User: The target is a DUF3168 domain-containing protein from Burkholderiales, and the binder is a nanobody. I number each chain sequentially from its first residue, not by an antibody scheme.
Target: MSVKVIRALLVANRAATDVVPADRIVAGVVPAESALPALSITHISTVPVGALDAAAEFSLVRSRVQVTIIAKDYPGVKSLADIVRRACNFERGLIAGVDVASVMRDTVGPDYQDQAGIHFGSVDFMVTYHEQN
Starting nanobody: QVQLQESGGGLVQPGGSLRLSCAASGSILSIWAMGWYRQAPGKQREQVATIRGDGTTNYADSVKGRFTISRDNAKNTVYLQMNSLKPEDTAVYYCNALYWTRGHRLDPSWGQGTQVTVSS

The predicted pose of the binder on its target:
């Protein structure tokens, strides 16, 4: 649910797809053979927020979704983190068939550099949306 | 958690050869990169050689032409063939891996190190 929301926002954003082709914006793990840069989108947790109507046909839930950024250098990680934030933050509406109340950036993760020349970091989002009961 | 187990270190005469091995085990979805780093007494840890899943390798200038990194993906194992060893190669050699956990996090892991001593 929440992962496809974030993926849809990233794939629809020209600034993002100019840097990371849609086939390297993936739900789940990025294959070890993938070209860089690449984006991985994973679900971390979901908590209930509340019911939206008296019939309780839908529940309001909030998911933490992590976008892992993998790039060839440090400027690439920082540039993509900004692109990812701008593509997703403050978004709402019907996205990938999901009724989204909000997408809010929560955390920018620490930057890591493997001395194999791979740089990675993360941006977390809180996605609040309606889930059918 | 991922565990890295190094082997193959030891004492060797200048001009000799050693082959280091490092096997990765634990809850691993995939390994993106593996490598060898070394630290001599009183010095900072430095990269020696790395290998990605696509076969791309990188070597420190001080070891090019003498050391070869290779990988057996089926065994999640990386090797370092060290030829024409010099006293300057004396160090503790550490294995490193960058991997996806089963929790879908991309994390580095380090081995405990293996001593290589090149003594005339």
């Amino acid at each position: 649910m929440s992962v496809k929301v974030i993926r849809a926002l990233l794939v629809a954003n020209r600034a993002a797809t100019d840097v990371v082709p849609a086939d390297r914006i993936v739900a789940g793990v990025v294959p070890a053979e993938s070209a860089l840069p690449a984006l991985s989108i994973t679900h971390i947790s979901t908590v209930p927020v509340g019911a939206l109507d008296a019939a309780a046909e839908f529940s309001l839930v909030r998911s933490r979704v992590q976008v892992t950024i993998i790039a060839k250098d440090y400027p690439g990680v920082k540039s993509l983190a900004d692109i990812v934030r701008r593509a997703c933050n403050f978004e709402r509406g019907l996205i990938a068939g999901v009724d989204v109340a909000s997408v809010m950036r929560d955390t920018v993760g620490p930057d890591y550099q493997d001395q194999a020349g791979i740089h990675f970091g993360s941006v977390d989002f809180m996605v609040t949306y309606h889930e059918q009961n | 958690q991922v565990q890295l187990q190094e082997s193959g270190g030891g004492l060797v005469q200048p001009g000799g050869s050693l082959r280091l091995s490092c096997a990765a085990s634990g809850s691993i979805l995939s390994i993106w990169a593996m490598g060898w780093y070394r630290q001599a007494p009183g010095k900072q840890r430095e990269q020696v050689a790395t290998i990605r899943g696509d076969g791309t390798t990188n070597y420190a200038d001080s070891v090019k032409g003498r050391f070869t990194i290779s990988r057996d993906n089926a065994k999640n194992t990386v090797y370092l063939q060290m030829n024409s060893l010099k006293p300057e190669d004396t160090a503790v050699y550490y294995c490193n891996a960058l991997y996806w956990t089963r929790g879908h996090r991309l994390d580095p892991s380090w081995g405990q190190g293996t001593q290589v001593t090149v003594s005339s």
What does the site on the target look like?

Reply: It is a largely hydrophobic patch with polar edges. The loop from Val29 to Leu36 lies on one side, the loop residues Tyr112 and Asp114 to Ile118 on another, and the strand residues Ser40, Thr42, Thr68, Ile70 and Phe120 complete it. Glu33 and Asp114 add negative charge. In the starting model, the nanobody covers this patch with all three CDRs and a few framework residues. Both the structures and the binding outcomes here are computed; none has been measured.

User: Take the starting nanobody as the template. Trp100 is in CDR3; what does W100S do?

Reply: The W100S mutant is predicted to bind worse, so the template stays. In the template, Trp100 lies against the target's Val29, Val30, Ser40 and Ile70 and hydrogen-bonds to the backbone of Val30. With Ser100, the model finds no placement it can trust. Serine is probably too small and polar to cover this greasy surface.

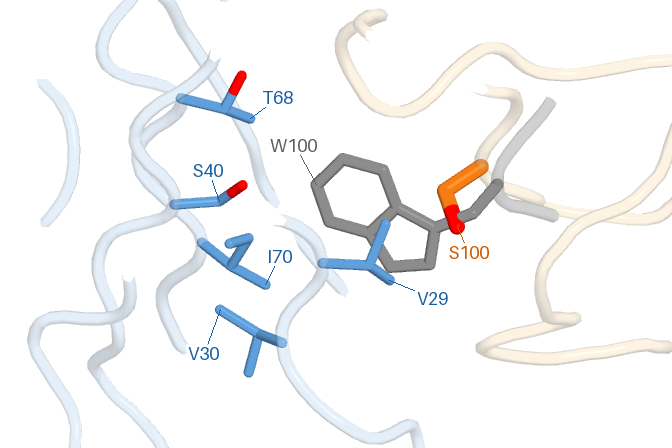
W100S, with the old side chain in gray, the new one in orange, and the target's Val29, Val30, Ser40, Thr68 and Ile70 in blue. Each close-up shows one of several predicted models, with close polar atoms joined by dashes; the description keeps to bonds found in a majority of the models.

User: Also in CDR3, what about D107T?

Reply: This mutation is predicted to improve binding, and Thr107 is carried forward into the template. The contacts don't explain why: neither Asp107 nor Thr107 holds a steady contact with the target. The one recorded gain is nearby, where the binder's His104 now touches the target's Gly28.

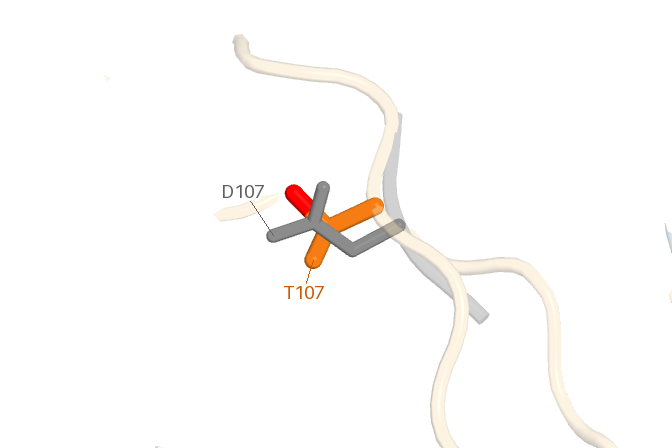
D107T, where no target residue is close enough to be drawn.

User: Now two mutations in CDR2 together, R52D/D54N?

Reply: The double mutant ranks far lower, and the template is unchanged. Arg52 had hydrogen-bonded to the backbone of the target's Ala32 and Ser34 and rested on Ile118, while Asp54 sat against Glu33. Neither replacement settles into a reliable pose. R52D puts a short, negative side chain near the target's Glu33 in place of a long, positive one, which may hurt, but the pair doesn't show how much each mutation matters.

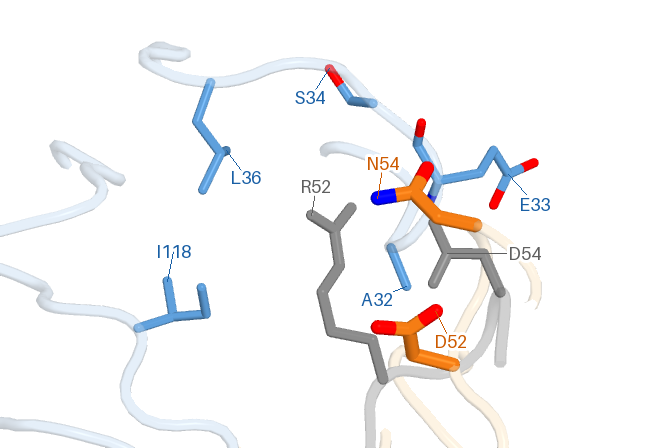
R52D/D54N, with the target's Ala32, Glu33, Ser34, Leu36 and Ile118.

User: Back in CDR3, what does L98V change?

Reply: A large gain: the L98V mutant is predicted to bind far better, and Val98 joins Thr107 in the template. Leu98 touched the target's Ile118 and Phe120. Val98 keeps Phe120, gives up Ile118 and picks up Gln115, while the binder's Pro108 now also meets Phe120. Valine is still hydrophobic but smaller, so it may simply fit better here.

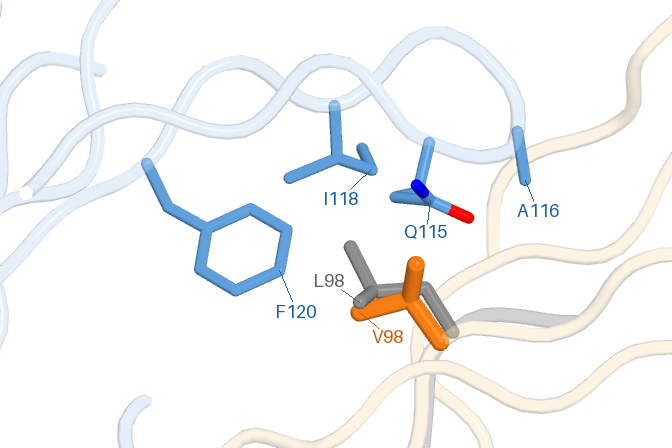
L98V, with the target's Gln115, Ala116, Ile118 and Phe120.

User: Ala33 is in CDR1. How does A33F fare?

Reply: Much worse than the template, which is kept: A33F is predicted to impair binding strongly. Ala33 makes a small contact with the target's Ile118, and Phe33 has no dependable pose. The likely problem is bulk, since phenylalanine is far larger than alanine.

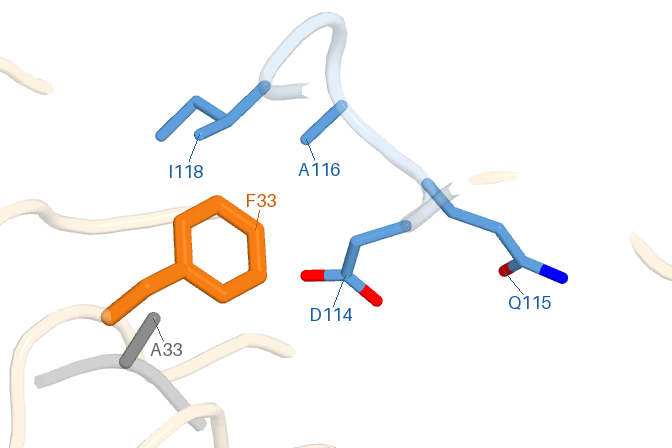
A33F, with the target's Asp114, Gln115, Ala116 and Ile118.

User: And A33P together with T50I in CDR2?

Reply: The A33P/T50I mutant also ranks far below the template, so neither mutation is kept. Ala33 had rested on the target's Ile118 and Thr50 on Ala116; the model places neither new side chain with confidence. Proline stiffens the backbone, which may contribute, but the two effects can't be separated.

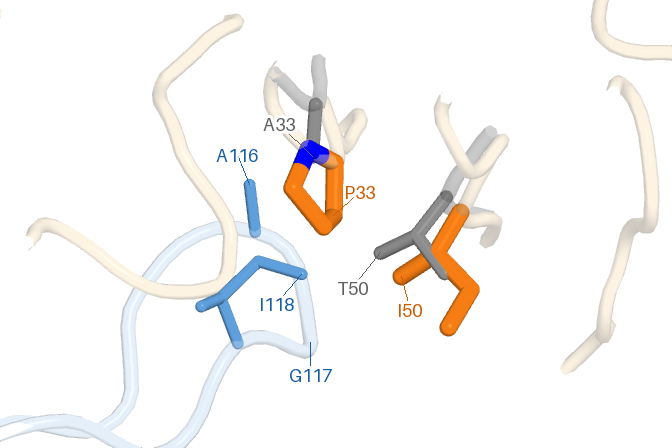
A33P/T50I laid onto the template's pose, with the target's Ala116, Gly117 and Ile118.

User: What happens with N96R/P108L, both in CDR3?

Reply: Predicted binding falls sharply, and the template stands. Asn96 had hydrogen-bonded to the target's Gln115 and to the backbone of Ala116. Arg96 trades these for a salt bridge with Asp114. Leu108 keeps Pro108's contact with Phe120 but loses Gln115. Elsewhere, Trp32 loses its hydrogen bond to the backbone of Val30, Arg52 leaves Ile118, and Val98 leaves Gln115. The new charge pair apparently doesn't make up for these losses, though the share of each mutation is unknown.

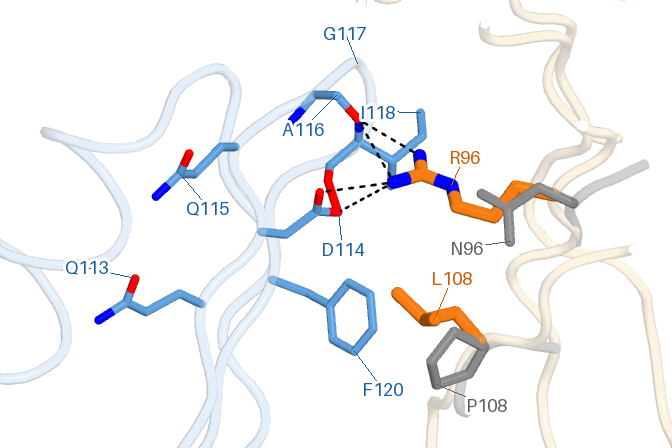
N96R/P108L, with the target's Gln113, Asp114, Gln115, Ala116, Gly117, Ile118 and Phe120.

User: What about L29G in CDR1 with L106W in CDR3?

Reply: This pair is predicted to bind far worse, so both leucines remain. Leu29 makes only marginal contact with the target's Val29, whereas Leu106 lies against Thr68, Ile70 and Phe120. Neither Gly29 nor Trp106 gets a trustworthy pose. Tryptophan may be too large for the space leucine fills, but the pair leaves that unproven.

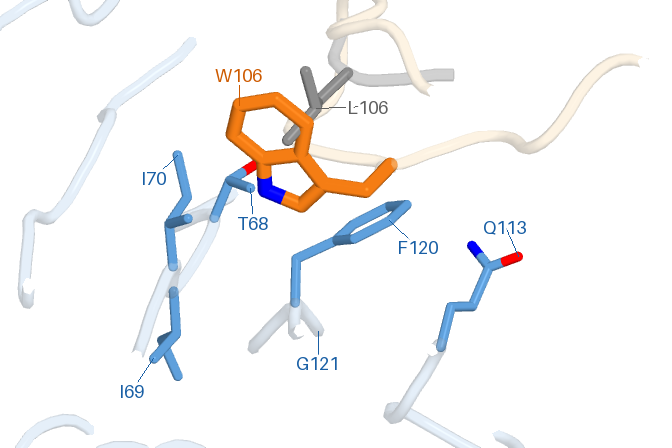
L106W laid onto the template's pose, with the target's Thr68, Ile69, Ile70, Gln113, Phe120 and Gly121.

User: Trp100 again, this time W100V. Does a hydrophobic replacement behave differently from serine?

Reply: It is no substitute either: W100V ranks far lower than the current template. Val100 still touches the target's Val29 but loses Val30, Ser40, Ile70 and the hydrogen bond to Val30's backbone. The binder's His104 also loses a hydrogen bond from its own backbone to Thr42. Valine is hydrophobic but seems too small to do tryptophan's work.

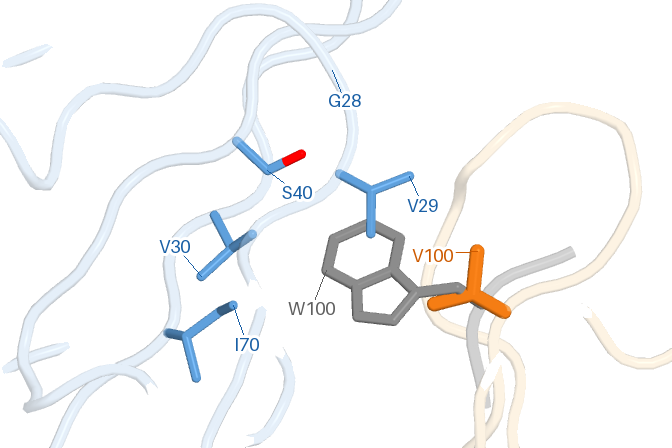
W100V, with the target's Gly28, Val29, Val30, Ser40 and Ile70.

User: What does R52H do on its own?

Reply: R52H is predicted to impair binding, though less drastically than many other mutations, and Arg52 stays. In this template Arg52 rests on the target's Ile118; His52 touches Ala32 instead. The binder's Trp32 also loses Pro31 and its hydrogen bond to Val30's backbone. Histidine is shorter than arginine, so it may not reach the same surface.

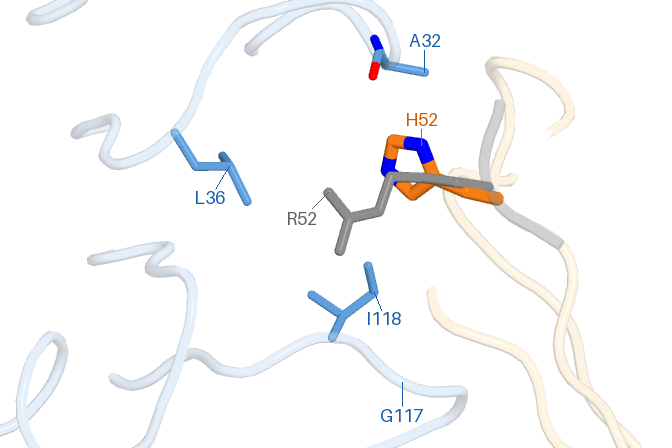
R52H, with the target's Ala32, Leu36, Gly117 and Ile118.

User: And L29V/W32V, both in CDR1?

Reply: The double mutant ranks far below the template, which doesn't change. Leu29 contributes little, but Trp32 spans the target's Pro31, Ala32, Leu36, Ile70 and Ile118 and bonds to Val30's backbone. The model has no firm position for either valine. Valine covers much less surface than tryptophan, a plausible cause, although the mutations were made together.

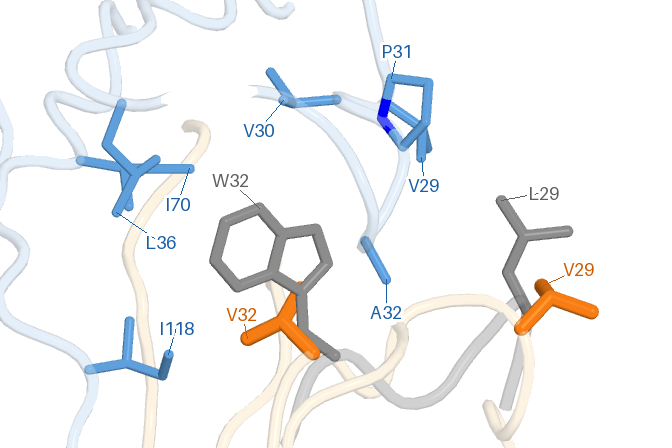
L29V/W32V laid onto the template's pose, with the target's Val29, Val30, Pro31, Ala32, Leu36, Ile70 and Ile118.

User: How about W32M with P108R in CDR3?

Reply: Together they are predicted to improve binding, and both are carried forward. Met32 keeps only Ala32 and Ile70 of Trp32's contacts. Arg108 holds Pro108's contacts with Gln115 and Phe120, and adds Tyr112 and a hydrogen bond to Gln115. Leu29, Ala33 and Tyr37 also gain contacts, while Trp100 and His104 lose some. Arginine's long, polar side chain suits Gln115, but the credit can't be divided between the two.

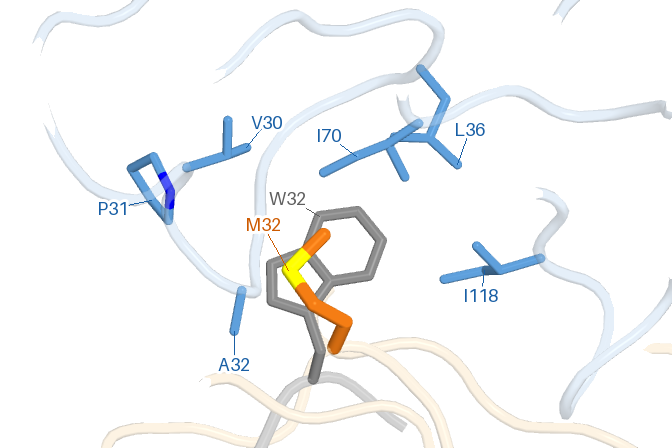
W32M, with the target's Val30, Pro31, Ala32, Leu36, Ile70 and Ile118.

User: Next, I31P in CDR1 with D54I in CDR2?

Reply: Predicted binding is far worse, and the template holds. Ile31 only grazes the target's Ala32, and Asp54 sits against Glu33; neither replacement has a pose worth trusting. Proline's rigidity could disturb CDR1, but the pair doesn't reveal which mutation does the damage.

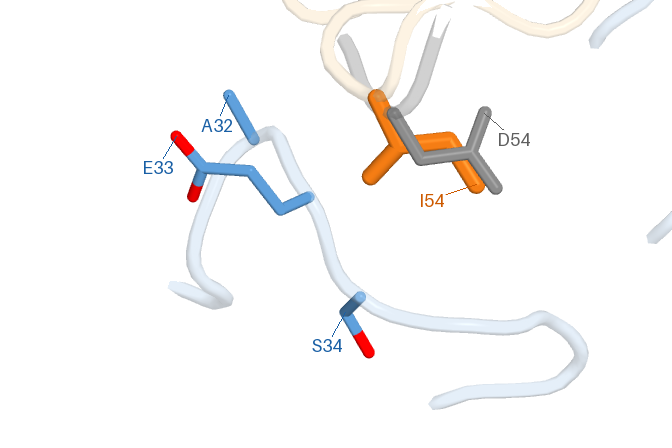
D54I laid onto the template's pose, with the target's Ala32, Glu33 and Ser34.

User: What does G53M do, also in CDR2?

Reply: G53M ranks far lower, so Gly53 remains. Glycine makes only slight contact with the target's Ala32 and Glu33, and Met53 can't be placed confidently. A long side chain probably crowds a spot where glycine has none.

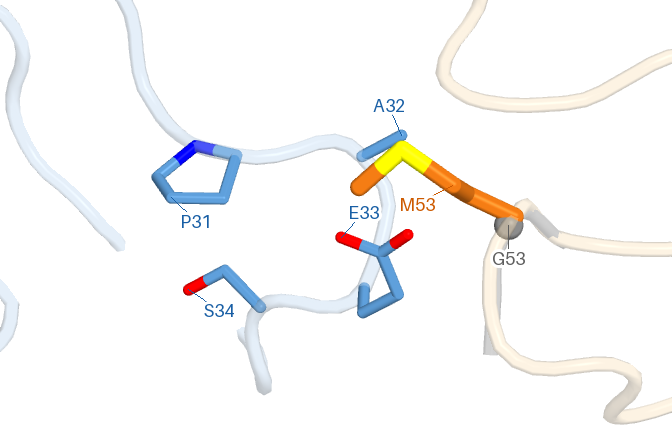
G53M laid onto the template's pose, with the target's Pro31, Ala32, Glu33 and Ser34.

User: And H104N in CDR3?

Reply: It makes almost no difference to predicted binding, so the template keeps His104. Asn104 still touches the target's Val29, adds Gly28 and forms a backbone hydrogen bond to Thr42. Trp100, Arg105 and Trp110 each gain a contact, but Leu29 loses Val29 and Met32 loses Ala32 and Ile70. Gains and losses may roughly cancel.

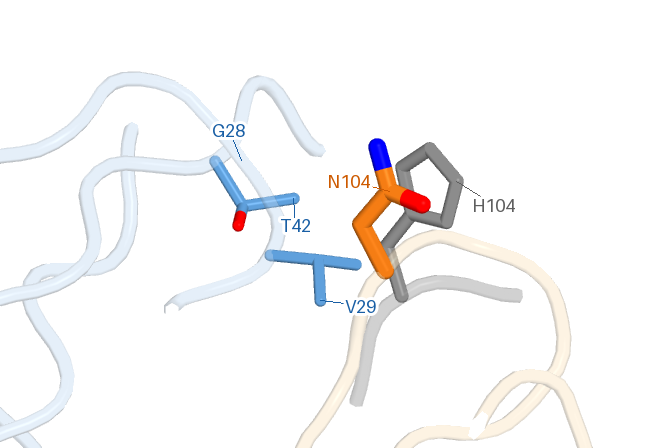
H104N, with the target's Gly28, Val29 and Thr42.

User: What about R52M with V98N?

Reply: This mutant is predicted to bind far worse and is not adopted. Arg52 now hydrogen-bonds to the backbone of the target's Ser34 and touches Leu36, while Val98 sits on Gln115 and Phe120. Neither new side chain finds a secure pose. Methionine lacks arginine's charge, and asparagine is polar where valine met Phe120; either could matter.

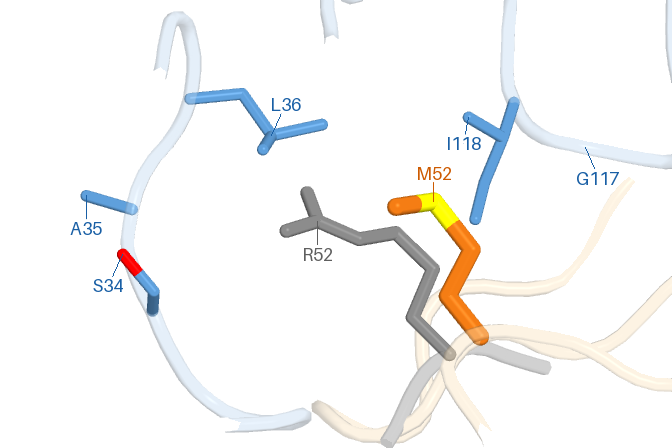
R52M, with the target's Ser34, Ala35, Leu36, Gly117 and Ile118.

User: Where does that leave the design?

Reply: The best design is the template carrying W32M, L98V, D107T and P108R, and it is predicted to bind far better than the starting nanobody.
Final nanobody: QVQLQESGGGLVQPGGSLRLSCAASGSILSIMAMGWYRQAPGKQREQVATIRGDGTTNYADSVKGRFTISRDNAKNTVYLQMNSLKPEDTAVYYCNAVYWTRGHRLTRSWGQGTQVTVSS

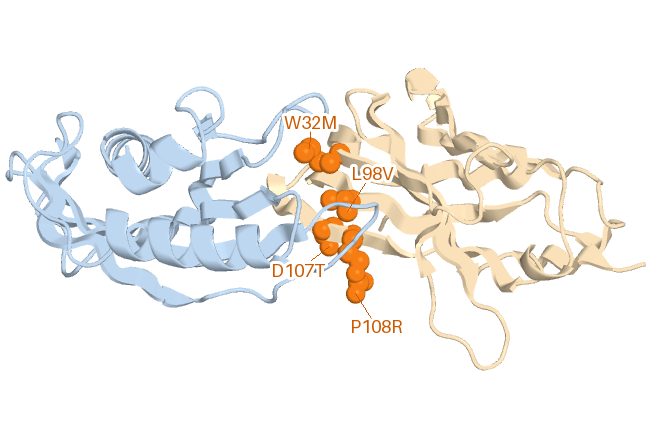
The whole final complex, with the target in pale blue, the binder in pale orange, and the side chains that differ from the start as orange spheres.

User: So what does this target want from a binder?

Reply: The predictions favor a large aromatic at position 100, where tryptophan covers Val29, Val30 and Ser40; serine and valine both fall short. They favor arginine at 52, reaching Ser34 and Leu36. Histidine alone is worse there, and aspartate and methionine fail in pairs.

Position 98 favors a compact hydrophobic: valine beats leucine beside Phe120, and asparagine fails in a pair. Leu106 covers Thr68, Ile70 and Phe120, and Asn96 bonds to Gln115 and Ala116's backbone; changes to either fail only in pairs, so those lessons are less certain. Met32 and Arg108 are favored together, not proven separately. Thr107 helps for reasons the contacts don't show, and position 104 accepts histidine or asparagine.

What to avoid is bulk at Ala33 and Gly53, and small side chains at 100. A new salt bridge to Asp114 is also a poor bet if it costs Asn96's hydrogen bonds.